# Side-chain changes in a nanobody designed against a Chlorovirus NFACT domain protein

The starting design was a 116-residue nanobody (VHH), modelled against the N-terminal strand and a neighbouring helix of an NFACT RNA-binding domain-containing protein from Chlorovirus.

Target sequence: MKTINFNGYTIVAGQNARENDMLTLQSSGNDMWFHVENIPGSHVILKDAVEVTKDVINYAAFIAASMSKGKGNVNVIYTNIYNVEKRKFSKPGEVFVESYQHVSINLK

Starting design: QLQLVESGGGLVQAGGSLRLSCTASGSGDLMGWFRQGPGKEREFVAVIMVSNGATYYVDSVKGRFTISRDNAKNTLYLQMNSLKSEDTAVYYCAAYEMGPEPYTYWGKGTRVTVSS

A model of the two together, with the target as the first chain:
């Protein structure tokens, strides 16, 4: 797993499907989940996302976009971790998200 | 142990341009620029992902500042255009090592003063 600190927050990214599952399933509380929309990529967790600013959200989205198969302008979805569900018979790294927001990241 | 040395700061009139350089002994996973204005906390300016060149900027500098890196020279740049008095600060180069034990290396800074 990769970890980075930004503005007093901790951001953690999975590097494969197993780490993505472990990271996402072990996250709770006010943790915020990030992933590129419809593109293979890391699950990224912003730990304890209390009173977060737009800059912190956008930075975590930048990390998720940068650790994905995406190129150019990509959409990153994000939501509180309790909106992220691992369903029975999901593939490794596959989750379902009912409610989320978007932020657009330009990788170049 | 990463060494970072900034240069290129100076006095410039509002609307002017400056290019900052940061010579580095390595790169880490990300490199970026921060700044600290008089009486303020150090704030994020821009970051580049070393592996793929992806960039991100704080909103206040978008369209005016450009971060770039010369891989062959291990040099990070910040091109600053359309400078404003609020851009006056000491600018710091940073290198990030992501991992189980993340670490940030800092340069000593270069001063930029924007006069009206």
């Amino acid at each position: 797993m990769k970890t980075i600190n930004f503005n007093g927050y901790t951001i953690v990214a999975g590097q494969n499907a197993r780490e993505n599952d472990m990271l996402t399933l072990q996250s709770s509380g006010n943790d915020m989940w990030f992933h590129v929309e419809n593109i293979p990529g890391s699950h990224v967790i912003l730990k304890d996302a209390v009173e977060v600013t737009k800059d912190v959200i956008n930075y975590a989205a930048f990390i998720a976009a940068s650790m994905s198969k995406g190129k150019g302008n990509v959409n990153v979805i994000y939501t509180n971790i309790y909106n992220v569900e691992k369903r029975k018979f999901s593939k490794p790294g596959e989750v379902f998200v009912e409610s989320y927001q978007h932020v657009s990241i330009n990788l170049k | 142990q990463l060494q970072l040395v900034e240069s290129g700061g100076g006095l410039v009139q509002a609307g002017g341009s400056l290019r900052l350089s940061c010579t580095a002994s390595g790169s880490g996973d990300l490199m970026g620029w921060f700044r600290q204005g008089p009486g303020k906390e150090r704030e994020f300016v821009a970051v580049i992902m070393v592996s793929n060149g992806a960039t991100y900027y704080v909103d206040s500098v978008k369209g005016r500042f450009t971060i770039s890196r010369d891989n062959a020279k291990n040099t990070l740049y910040l091109q600053m255009n359309s400078l404003k008095s609020e851009d006056t600060a000491v600018y710091y180069c940073a290198a990030y090592e992501m991992g189980p034990e993340p670490y940030t290396y800092w340069g000593k800074g270069t001063r930029v003063t924007v006069s009206s």

Residues are numbered sequentially along each chain, not by an antibody scheme. Binder Tyr96, Met98, Gly99 and Pro102 lay along the target strand at Lys2 to Ile4. Binder Leu30, Val47, Met49, Asn52, Ala54 and Tyr56 met the target helix around Phe62 and Ser66, while binder Phe44 spanned strand and helix at target Phe6 and Tyr59. All structures and outcomes described here are computed predictions, unverified by experiment.

Each candidate was built from, and compared with, the best design so far, termed the baseline. All changes were to the binder.

## 1. Valine in place of Thr55

Thr55 only grazed target Phe62 and Asn106. Relative to the baseline, valine seemed to leave predicted complex formation essentially unaffected, and it was not retained. Val55 brushed the same residues and target Lys108, suggesting that the threonine hydroxyl contributed little at this rim.

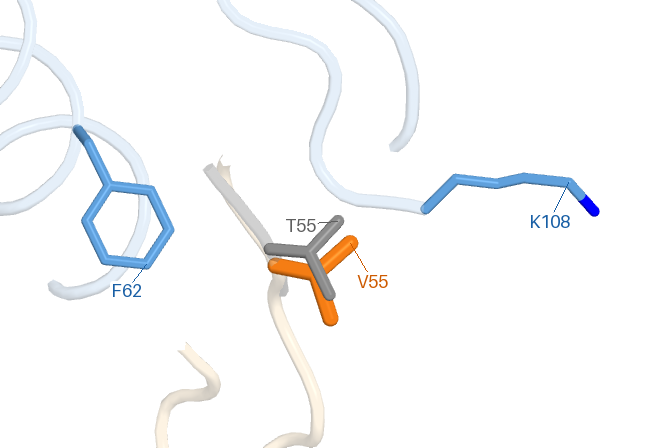
Valine (orange) in place of binder Thr55 (gray), with target Phe62 and Lys108 (blue). Only one of the repeated predictions is pictured each time, with dashes for its possible hydrogen bonds; the discussion ignores those that don't recur across predictions.

## 2. Serine in place of Thr55, proline in place of Gly99

Thr55 lay loosely beside target Phe62 and Asn106, and Gly99 shared a backbone hydrogen bond with target Thr3. Predicted binding with these changes worsened sharply, and the binder could not be placed reliably. Proline lacks an amide hydrogen and restricts the backbone, making it the likelier cause, although it was not tested alone.

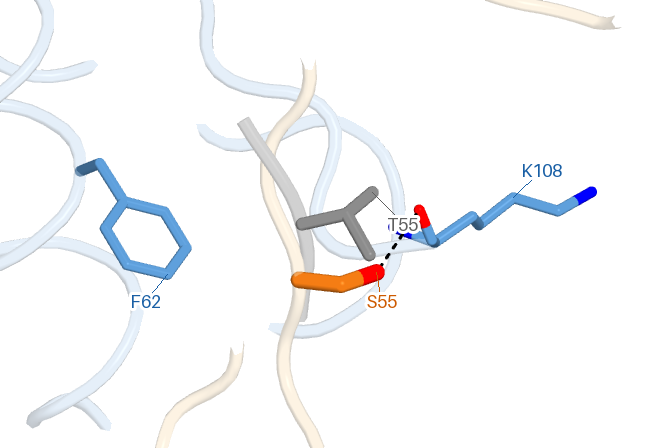
Serine in place of binder Thr55, with target Phe62 and Lys108.

## 3. Aspartate in place of Thr55, phenylalanine in place of Tyr56

Thr55 skimmed target Phe62 and Asn106, while Tyr56 rested against target Asn58, Tyr59 and Phe62. With both changes, binding was expected to increase, and this candidate became the baseline.

Phe56 kept the same partners, and binder Asp55 additionally came just within reach of target Lys108. Removing a hydroxyl may have suited the aromatic patch, and a carboxylate may have benefited from the nearby lysine, but the contributions were not separated.

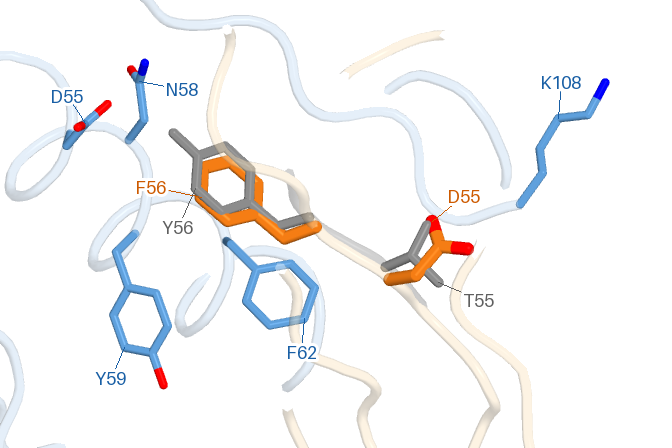
Phenylalanine and aspartate in place of binder Tyr56 and Thr55, with target Asp55, Asn58, Tyr59, Phe62 and Lys108.

## 4. Phenylalanine in place of Tyr96, serine in place of Gly99

Tyr96 leaned on target Ile4, and Gly99 hydrogen-bonded to target Thr3. Judged against the baseline, the pair conferred diminished predicted binding. Phe96 still met Ile4, but Ser99 lost the bonding to Thr3, and the salt bridge from binder Asp29 to target Lys2 disappeared. New packing, including binder Phe34 on target Phe6, apparently did not compensate. Pairing with the strand may depend on glycine's flexibility.

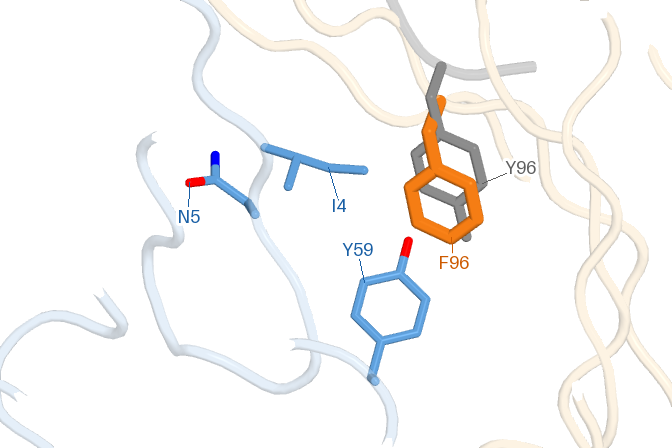
Phenylalanine in place of binder Tyr96, with target Ile4, Asn5 and Tyr59.

## 5. Threonine in place of Met49, histidine in place of Met98

Met49 contacted target Ser66, and Met98 lay across target Lys2 and Ile4. The candidate's affinity was estimated to be far lower than the baseline's, with no dependable binding arrangement. Exchanging flexible, nonpolar chains for more polar ones may have loosened packing on the helix, the strand or both.

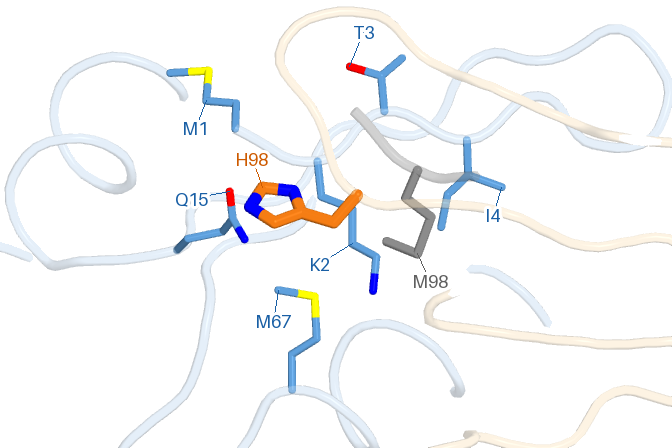
Histidine in place of binder Met98, with target Met1, Lys2, Thr3, Ile4, Gln15 and Met67.

## 6. Lysine in place of Phe56

Phe56 sat against target Asn58, Tyr59 and Phe62. Given lysine here, the binder was predicted to bind much worse, and its position became uncertain. The largely aromatic patch probably could not repay the cost of stripping water from a charged amine.

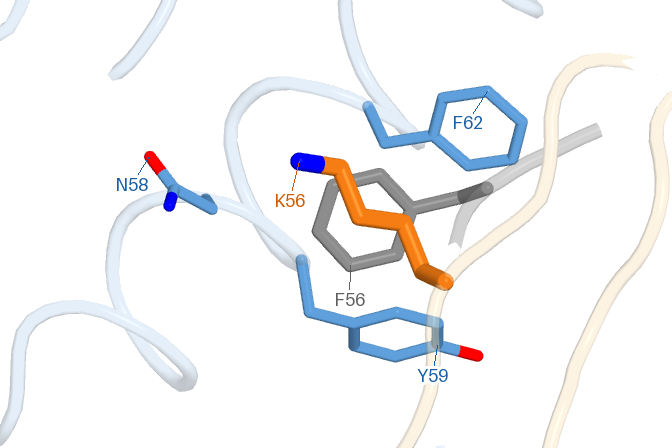
Lysine in place of binder Phe56, with target Asn58, Tyr59 and Phe62.

## 7. Asparagine in place of Ala54, tyrosine in place of Met98

Ala54 touched target Phe62, and Met98 touched target Lys2 and Ile4. Relative to the baseline, the changes seemed to disfavor complex formation in the model.

Asn54 added packing on target Leu107 and a hydrogen bond to target Ser66, and Tyr98 kept methionine's partners. However, binder Asp29, Tyr96 and Gly99 lost interactions with target Lys2, Ile4 and Thr3, respectively. The bulky ring may have displaced its neighbours from the strand, though asparagine could also have contributed.

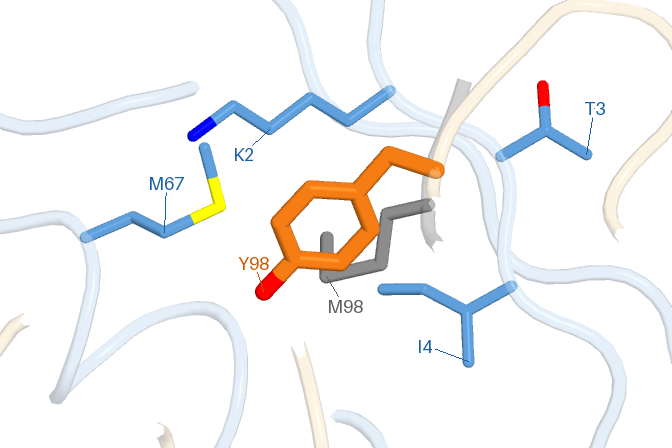
Tyrosine in place of binder Met98, with target Lys2, Thr3, Ile4 and Met67.

## 8. Histidine in place of Asn52, phenylalanine in place of Ala54

Asn52 hydrogen-bonded to the backbone of target Ser66, and Ala54 abutted target Phe62. Computed binding with the pair worsened greatly, and no credible complex emerged. Either ring could have crowded the helix where smaller side chains had fitted.

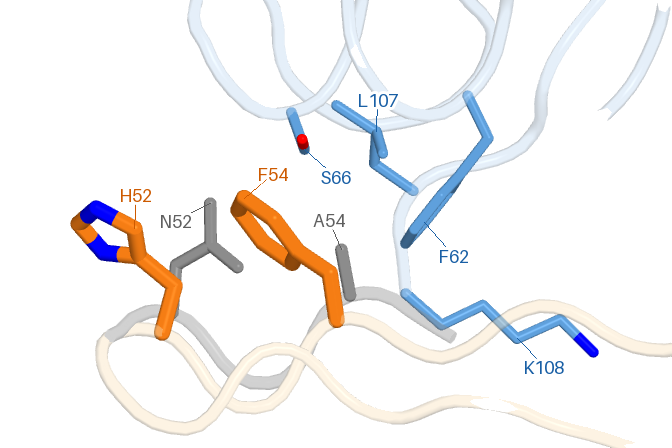
Phenylalanine and histidine in place of binder Ala54 and Asn52, with target Phe62, Ser66, Leu107 and Lys108.

## 9. Valine in place of Met98

Met98 extended over target Lys2 and Ile4. With valine, binding was expected to decrease steeply from the baseline, and the model settled on no trustworthy placement. Valine may have lacked methionine's reach while offering no polar group in exchange.

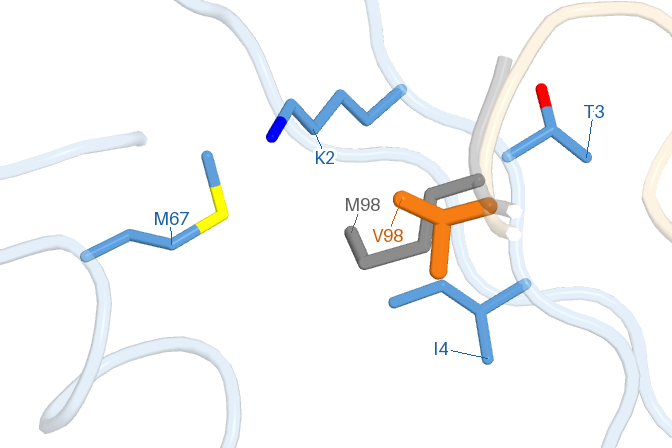
Valine in place of binder Met98, with target Lys2, Thr3, Ile4 and Met67.

## 10. Glutamine in place of Tyr96

The Tyr96 ring rested on target Ile4. Judged against the baseline, glutamine conferred greatly improved predicted binding, and it joined Asp55 and Phe56 in a new baseline.

Gln96 preserved the Ile4 contact and hydrogen-bonded to the backbone of target Asn5. Binder Pro102 gained packing on target Ile4 and Asn5, as did binder Leu30 on target Ile63, although binder Asp29 lost its salt bridge to target Lys2. The slimmer amide probably satisfied an exposed strand edge and let the loop settle closer.

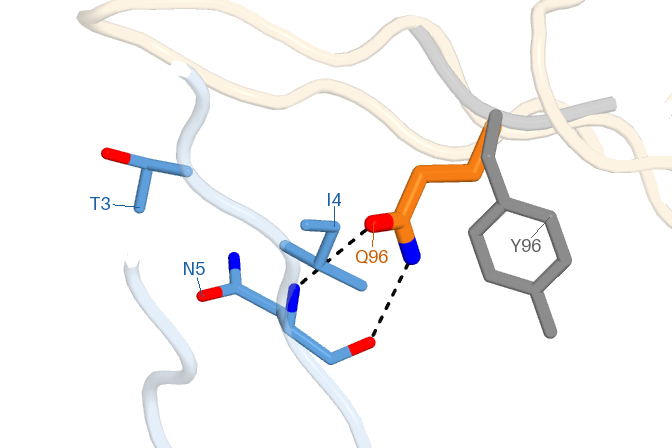
Glutamine in place of binder Tyr96, with target Thr3, Ile4 and Asn5.

## 11. Histidine in place of Met49

Met49 lay against target Ser66. The histidine candidate's affinity was estimated to be lower than the baseline's. His49 still reached Ser66, but binder Pro102 came away from target Asn5. A rigid ring may fit less readily than methionine, although the local contacts did not explain the decline.

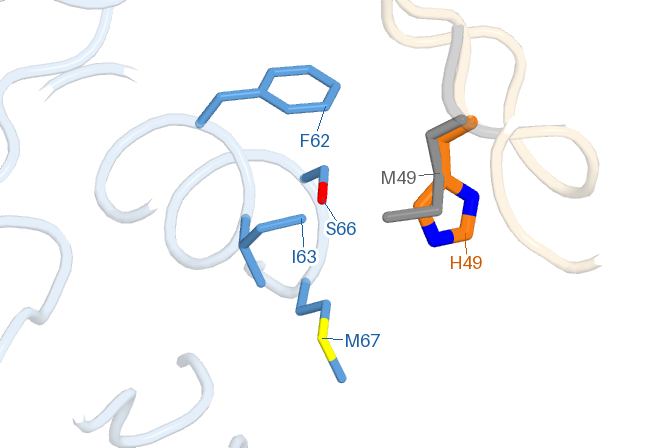
Histidine in place of binder Met49, with target Phe62, Ile63, Ser66 and Met67.

## 12. Tyrosine in place of Gly99, histidine in place of Pro102

Gly99 bonded through its backbone to target Thr3, and Pro102 covered target Thr3, Ile4 and Asn5. Given both changes, the binder was predicted to bind far worse. Tyr99 leaned on target Lys2, His102 retained only Thr3, and backbone pairing with Thr3 passed to binder Met98. The larger residues probably shifted the loop along the strand.

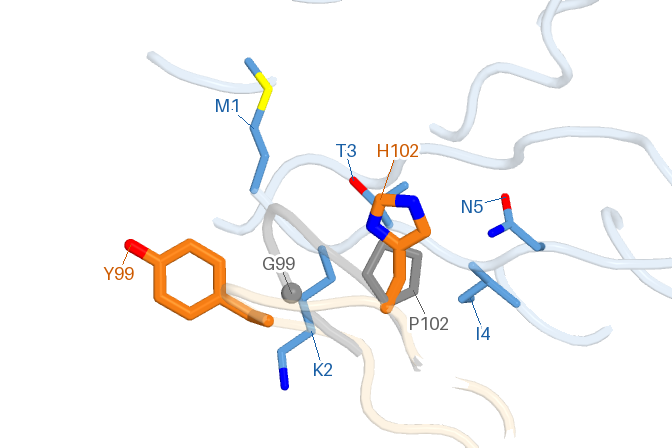
Histidine and tyrosine in place of binder Pro102 and Gly99, with target Met1 through Asn5.

## 13. Threonine in place of both Met98 and Pro102

Met98 met target Lys2 and Ile4, and Pro102 ran beside target Thr3 to Asn5. The threonines seemed to leave modelled complex formation about the same, and the baseline stood.

Thr98 hydrogen-bonded to target Lys2 and touched Thr3, while Thr102 bonded to the target backbone at Thr3 and touched Asn5. Binder Met49 also reached target Met67. New polar bonds may have offset the lost Ile4 packing, an option unavailable to the similarly shaped valine at position 98.

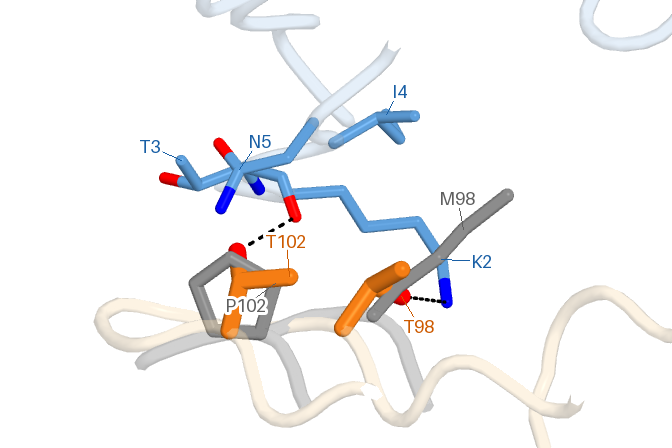
Threonine in place of binder Pro102 and Met98, with target Lys2 through Asn5.

## 14. Aspartate in place of Met98

Met98 provided nonpolar contact with target Lys2 and Ile4. Predicted binding with aspartate worsened. Binder Asp98 and Asp29 both formed salt bridges with Lys2, but binder positions 98 and 102 no longer covered Ile4. Binder Gly99 also lost a hydrogen bond to target Thr3, and binder Asp59 its salt bridge to target Lys54. The new charge pairs apparently did not repay these losses.

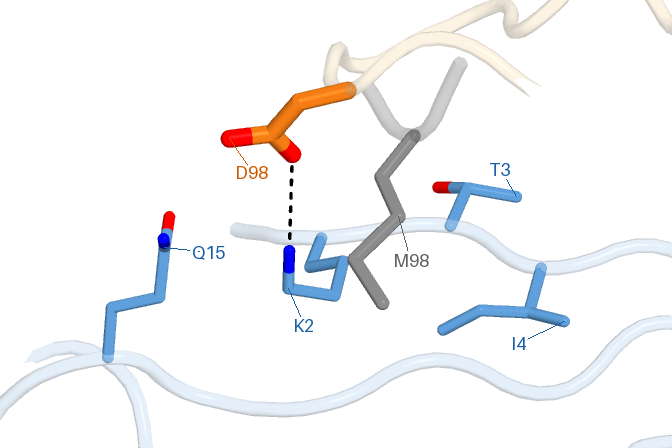
Aspartate in place of binder Met98, with target Lys2, Thr3, Ile4 and Gln15.

## 15. Tryptophan in place of Leu30

Leu30 nestled against target Ile4 and Ile63. With tryptophan, binding was expected to fall far below the baseline, and no reliable complex was obtained. The indole was probably too large for this junction of strand and helix.

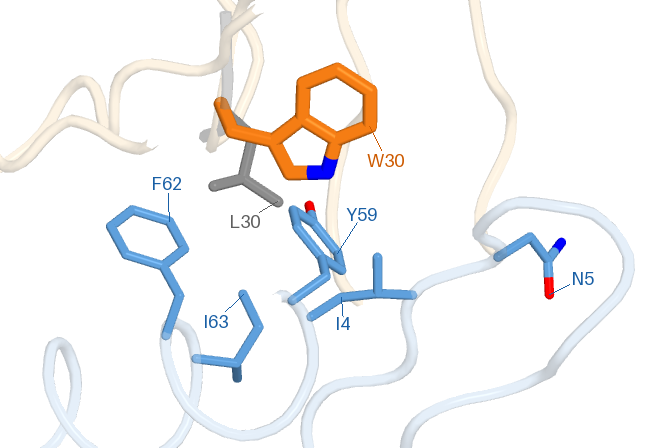
Tryptophan in place of binder Leu30, with target Ile4, Asn5, Tyr59, Phe62 and Ile63.

## 16. Methionine in place of Phe56

In this baseline, Phe56 contacted target Asn58, Phe62 and Ile105. Methionine conferred no appreciable change in predicted binding and was not adopted. Met56 exchanged target Ile105 for Tyr59, while binder Pro102 lost contact with target Asn5. Taken with the lysine result, this suggested that hydrophobic bulk mattered more than aromaticity.

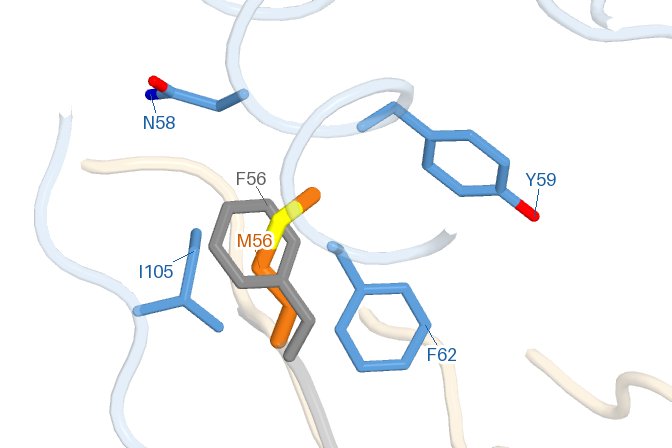
Methionine in place of binder Phe56, with target Asn58, Tyr59, Phe62 and Ile105.

## 17. Tyrosine in place of Gln96, isoleucine in place of Met98

Both original residues touched target Ile4; Gln96 also bonded to the target backbone at Asn5, and Met98 reached target Lys2. The candidate's affinity was estimated to be much lower than the baseline's, and its docking was unresolved. Tyrosine reversed an earlier gain, and isoleucine, branched and nonpolar like valine, may have compounded the loss.

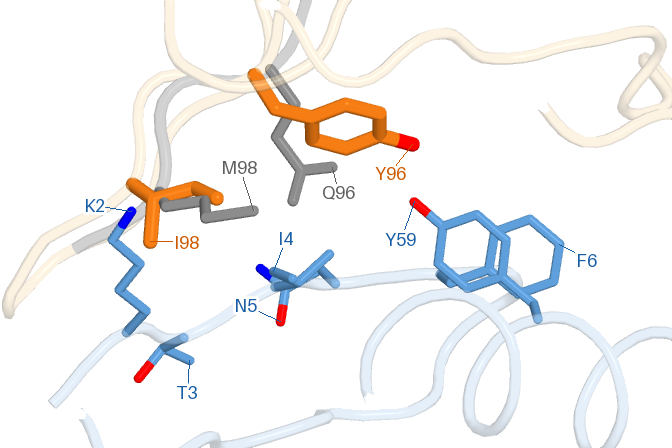
Isoleucine and tyrosine in place of binder Met98 and Gln96, with target Lys2 through Phe6 and Tyr59.

## 18. Tyrosine in place of Phe56, leucine in place of Gln96

Phe56 adjoined target Asn58, Phe62 and Ile105, while Gln96 engaged target Ile4 and the Asn5 backbone. Given these changes, the binder was predicted to bind substantially worse.

Tyr56 traded target Ile105 for Tyr59, and Leu96 kept Ile4 without the hydrogen bond. Binder Leu30 left target Ile4 and Ile63, and binder Val47 left target Tyr59, although binder Asp29 regained its salt bridge to target Lys2. Loss of the amide was a plausible cause, but the restored hydroxyl could not be excluded.

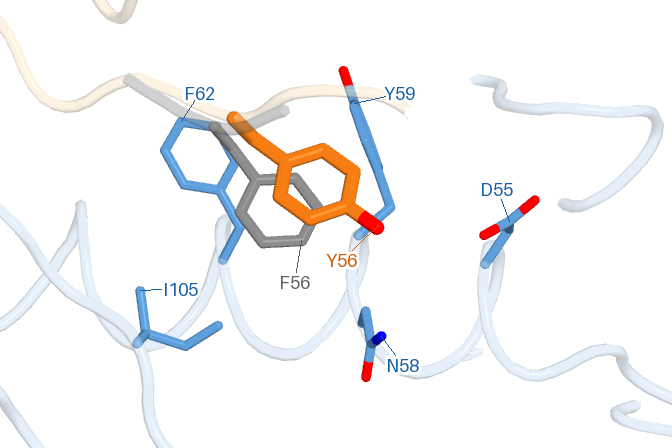
Tyrosine in place of binder Phe56, with target Asp55, Asn58, Tyr59, Phe62 and Ile105.

## 19. Arginine in place of Met49, threonine in place of Asp55

Met49 rested on target Ser66, and binder Asp55 by now lay against target Lys108 in a salt bridge. Relative to the baseline, the pair seemed to disfavor computed complex formation.

Arg49 hydrogen-bonded to the backbone and side chain of Ser66, and binder Gln96 to target Tyr59. Thr55 made only glancing contacts, and binder Leu30 lost target Ile63. The forfeited salt bridge and packing may have outweighed the added hydrogen bonds.

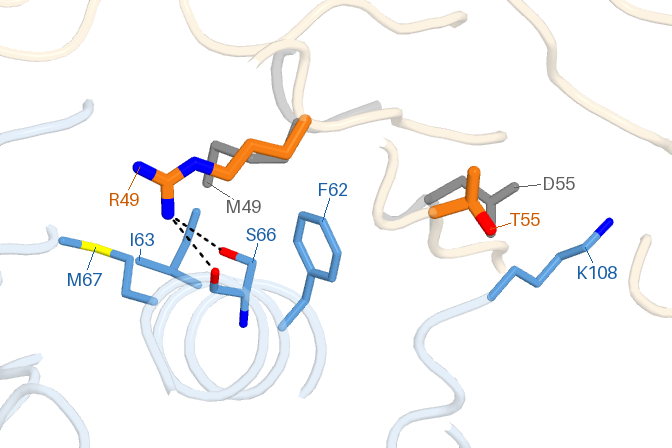
Arginine and threonine in place of binder Met49 and Asp55, with target Phe62, Ile63, Ser66, Met67 and Lys108.

## Final design and target preferences

The best design was candidate 10, with aspartate in place of Thr55, phenylalanine in place of Tyr56 and glutamine in place of Tyr96. It was predicted to bind far better than the starting design, through a confidently modelled interface.

Final design: QLQLVESGGGLVQAGGSLRLSCTASGSGDLMGWFRQGPGKEREFVAVIMVSNGADFYVDSVKGRFTISRDNAKNTLYLQMNSLKSEDTAVYYCAAQEMGPEPYTYWGKGTRVTVSS

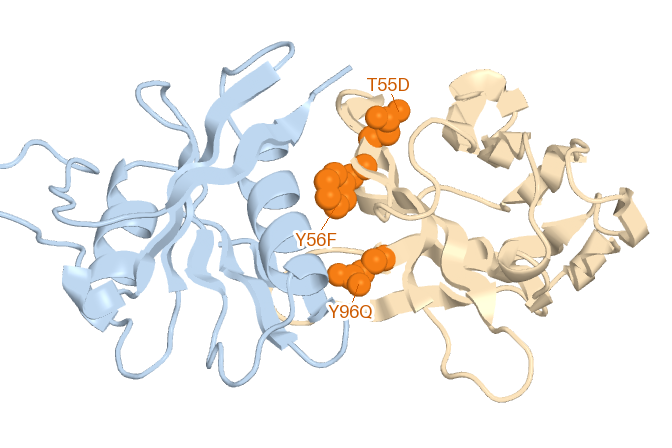
The final complex, with the target in pale blue, the binder in pale orange and side chains differing from the start as orange spheres.

Along the target strand, the predictions favored backbone hydrogen bonding combined with coverage of Ile4. Glutamine at binder position 96 supplied both and gave the clearest isolated gain. It was supported by Gly99, the moderately sized Leu30, and Met98 with Pro102, for which paired threonines were an acceptable alternative.

On the helix, they favored an uncharged, hydrophobic side chain, phenylalanine or methionine, at binder position 56 against target Phe62. Flexible Met49 and compact Asn52 and Ala54 completed that face of the binder, with Phe44 and Val47, which were never varied. Aspartate at binder position 55 plausibly complemented target Lys108, though its effect was never isolated.

The predictions argued against lysine at binder position 56, tryptophan at 30, histidine at 49, and valine or aspartate at 98. Paired changes also cautioned against replacing Gly99 or placing rings at 52 and 54. Added salt bridges or hydrogen bonds did not improve predicted binding when the binder's backbone bonding to the strand suffered.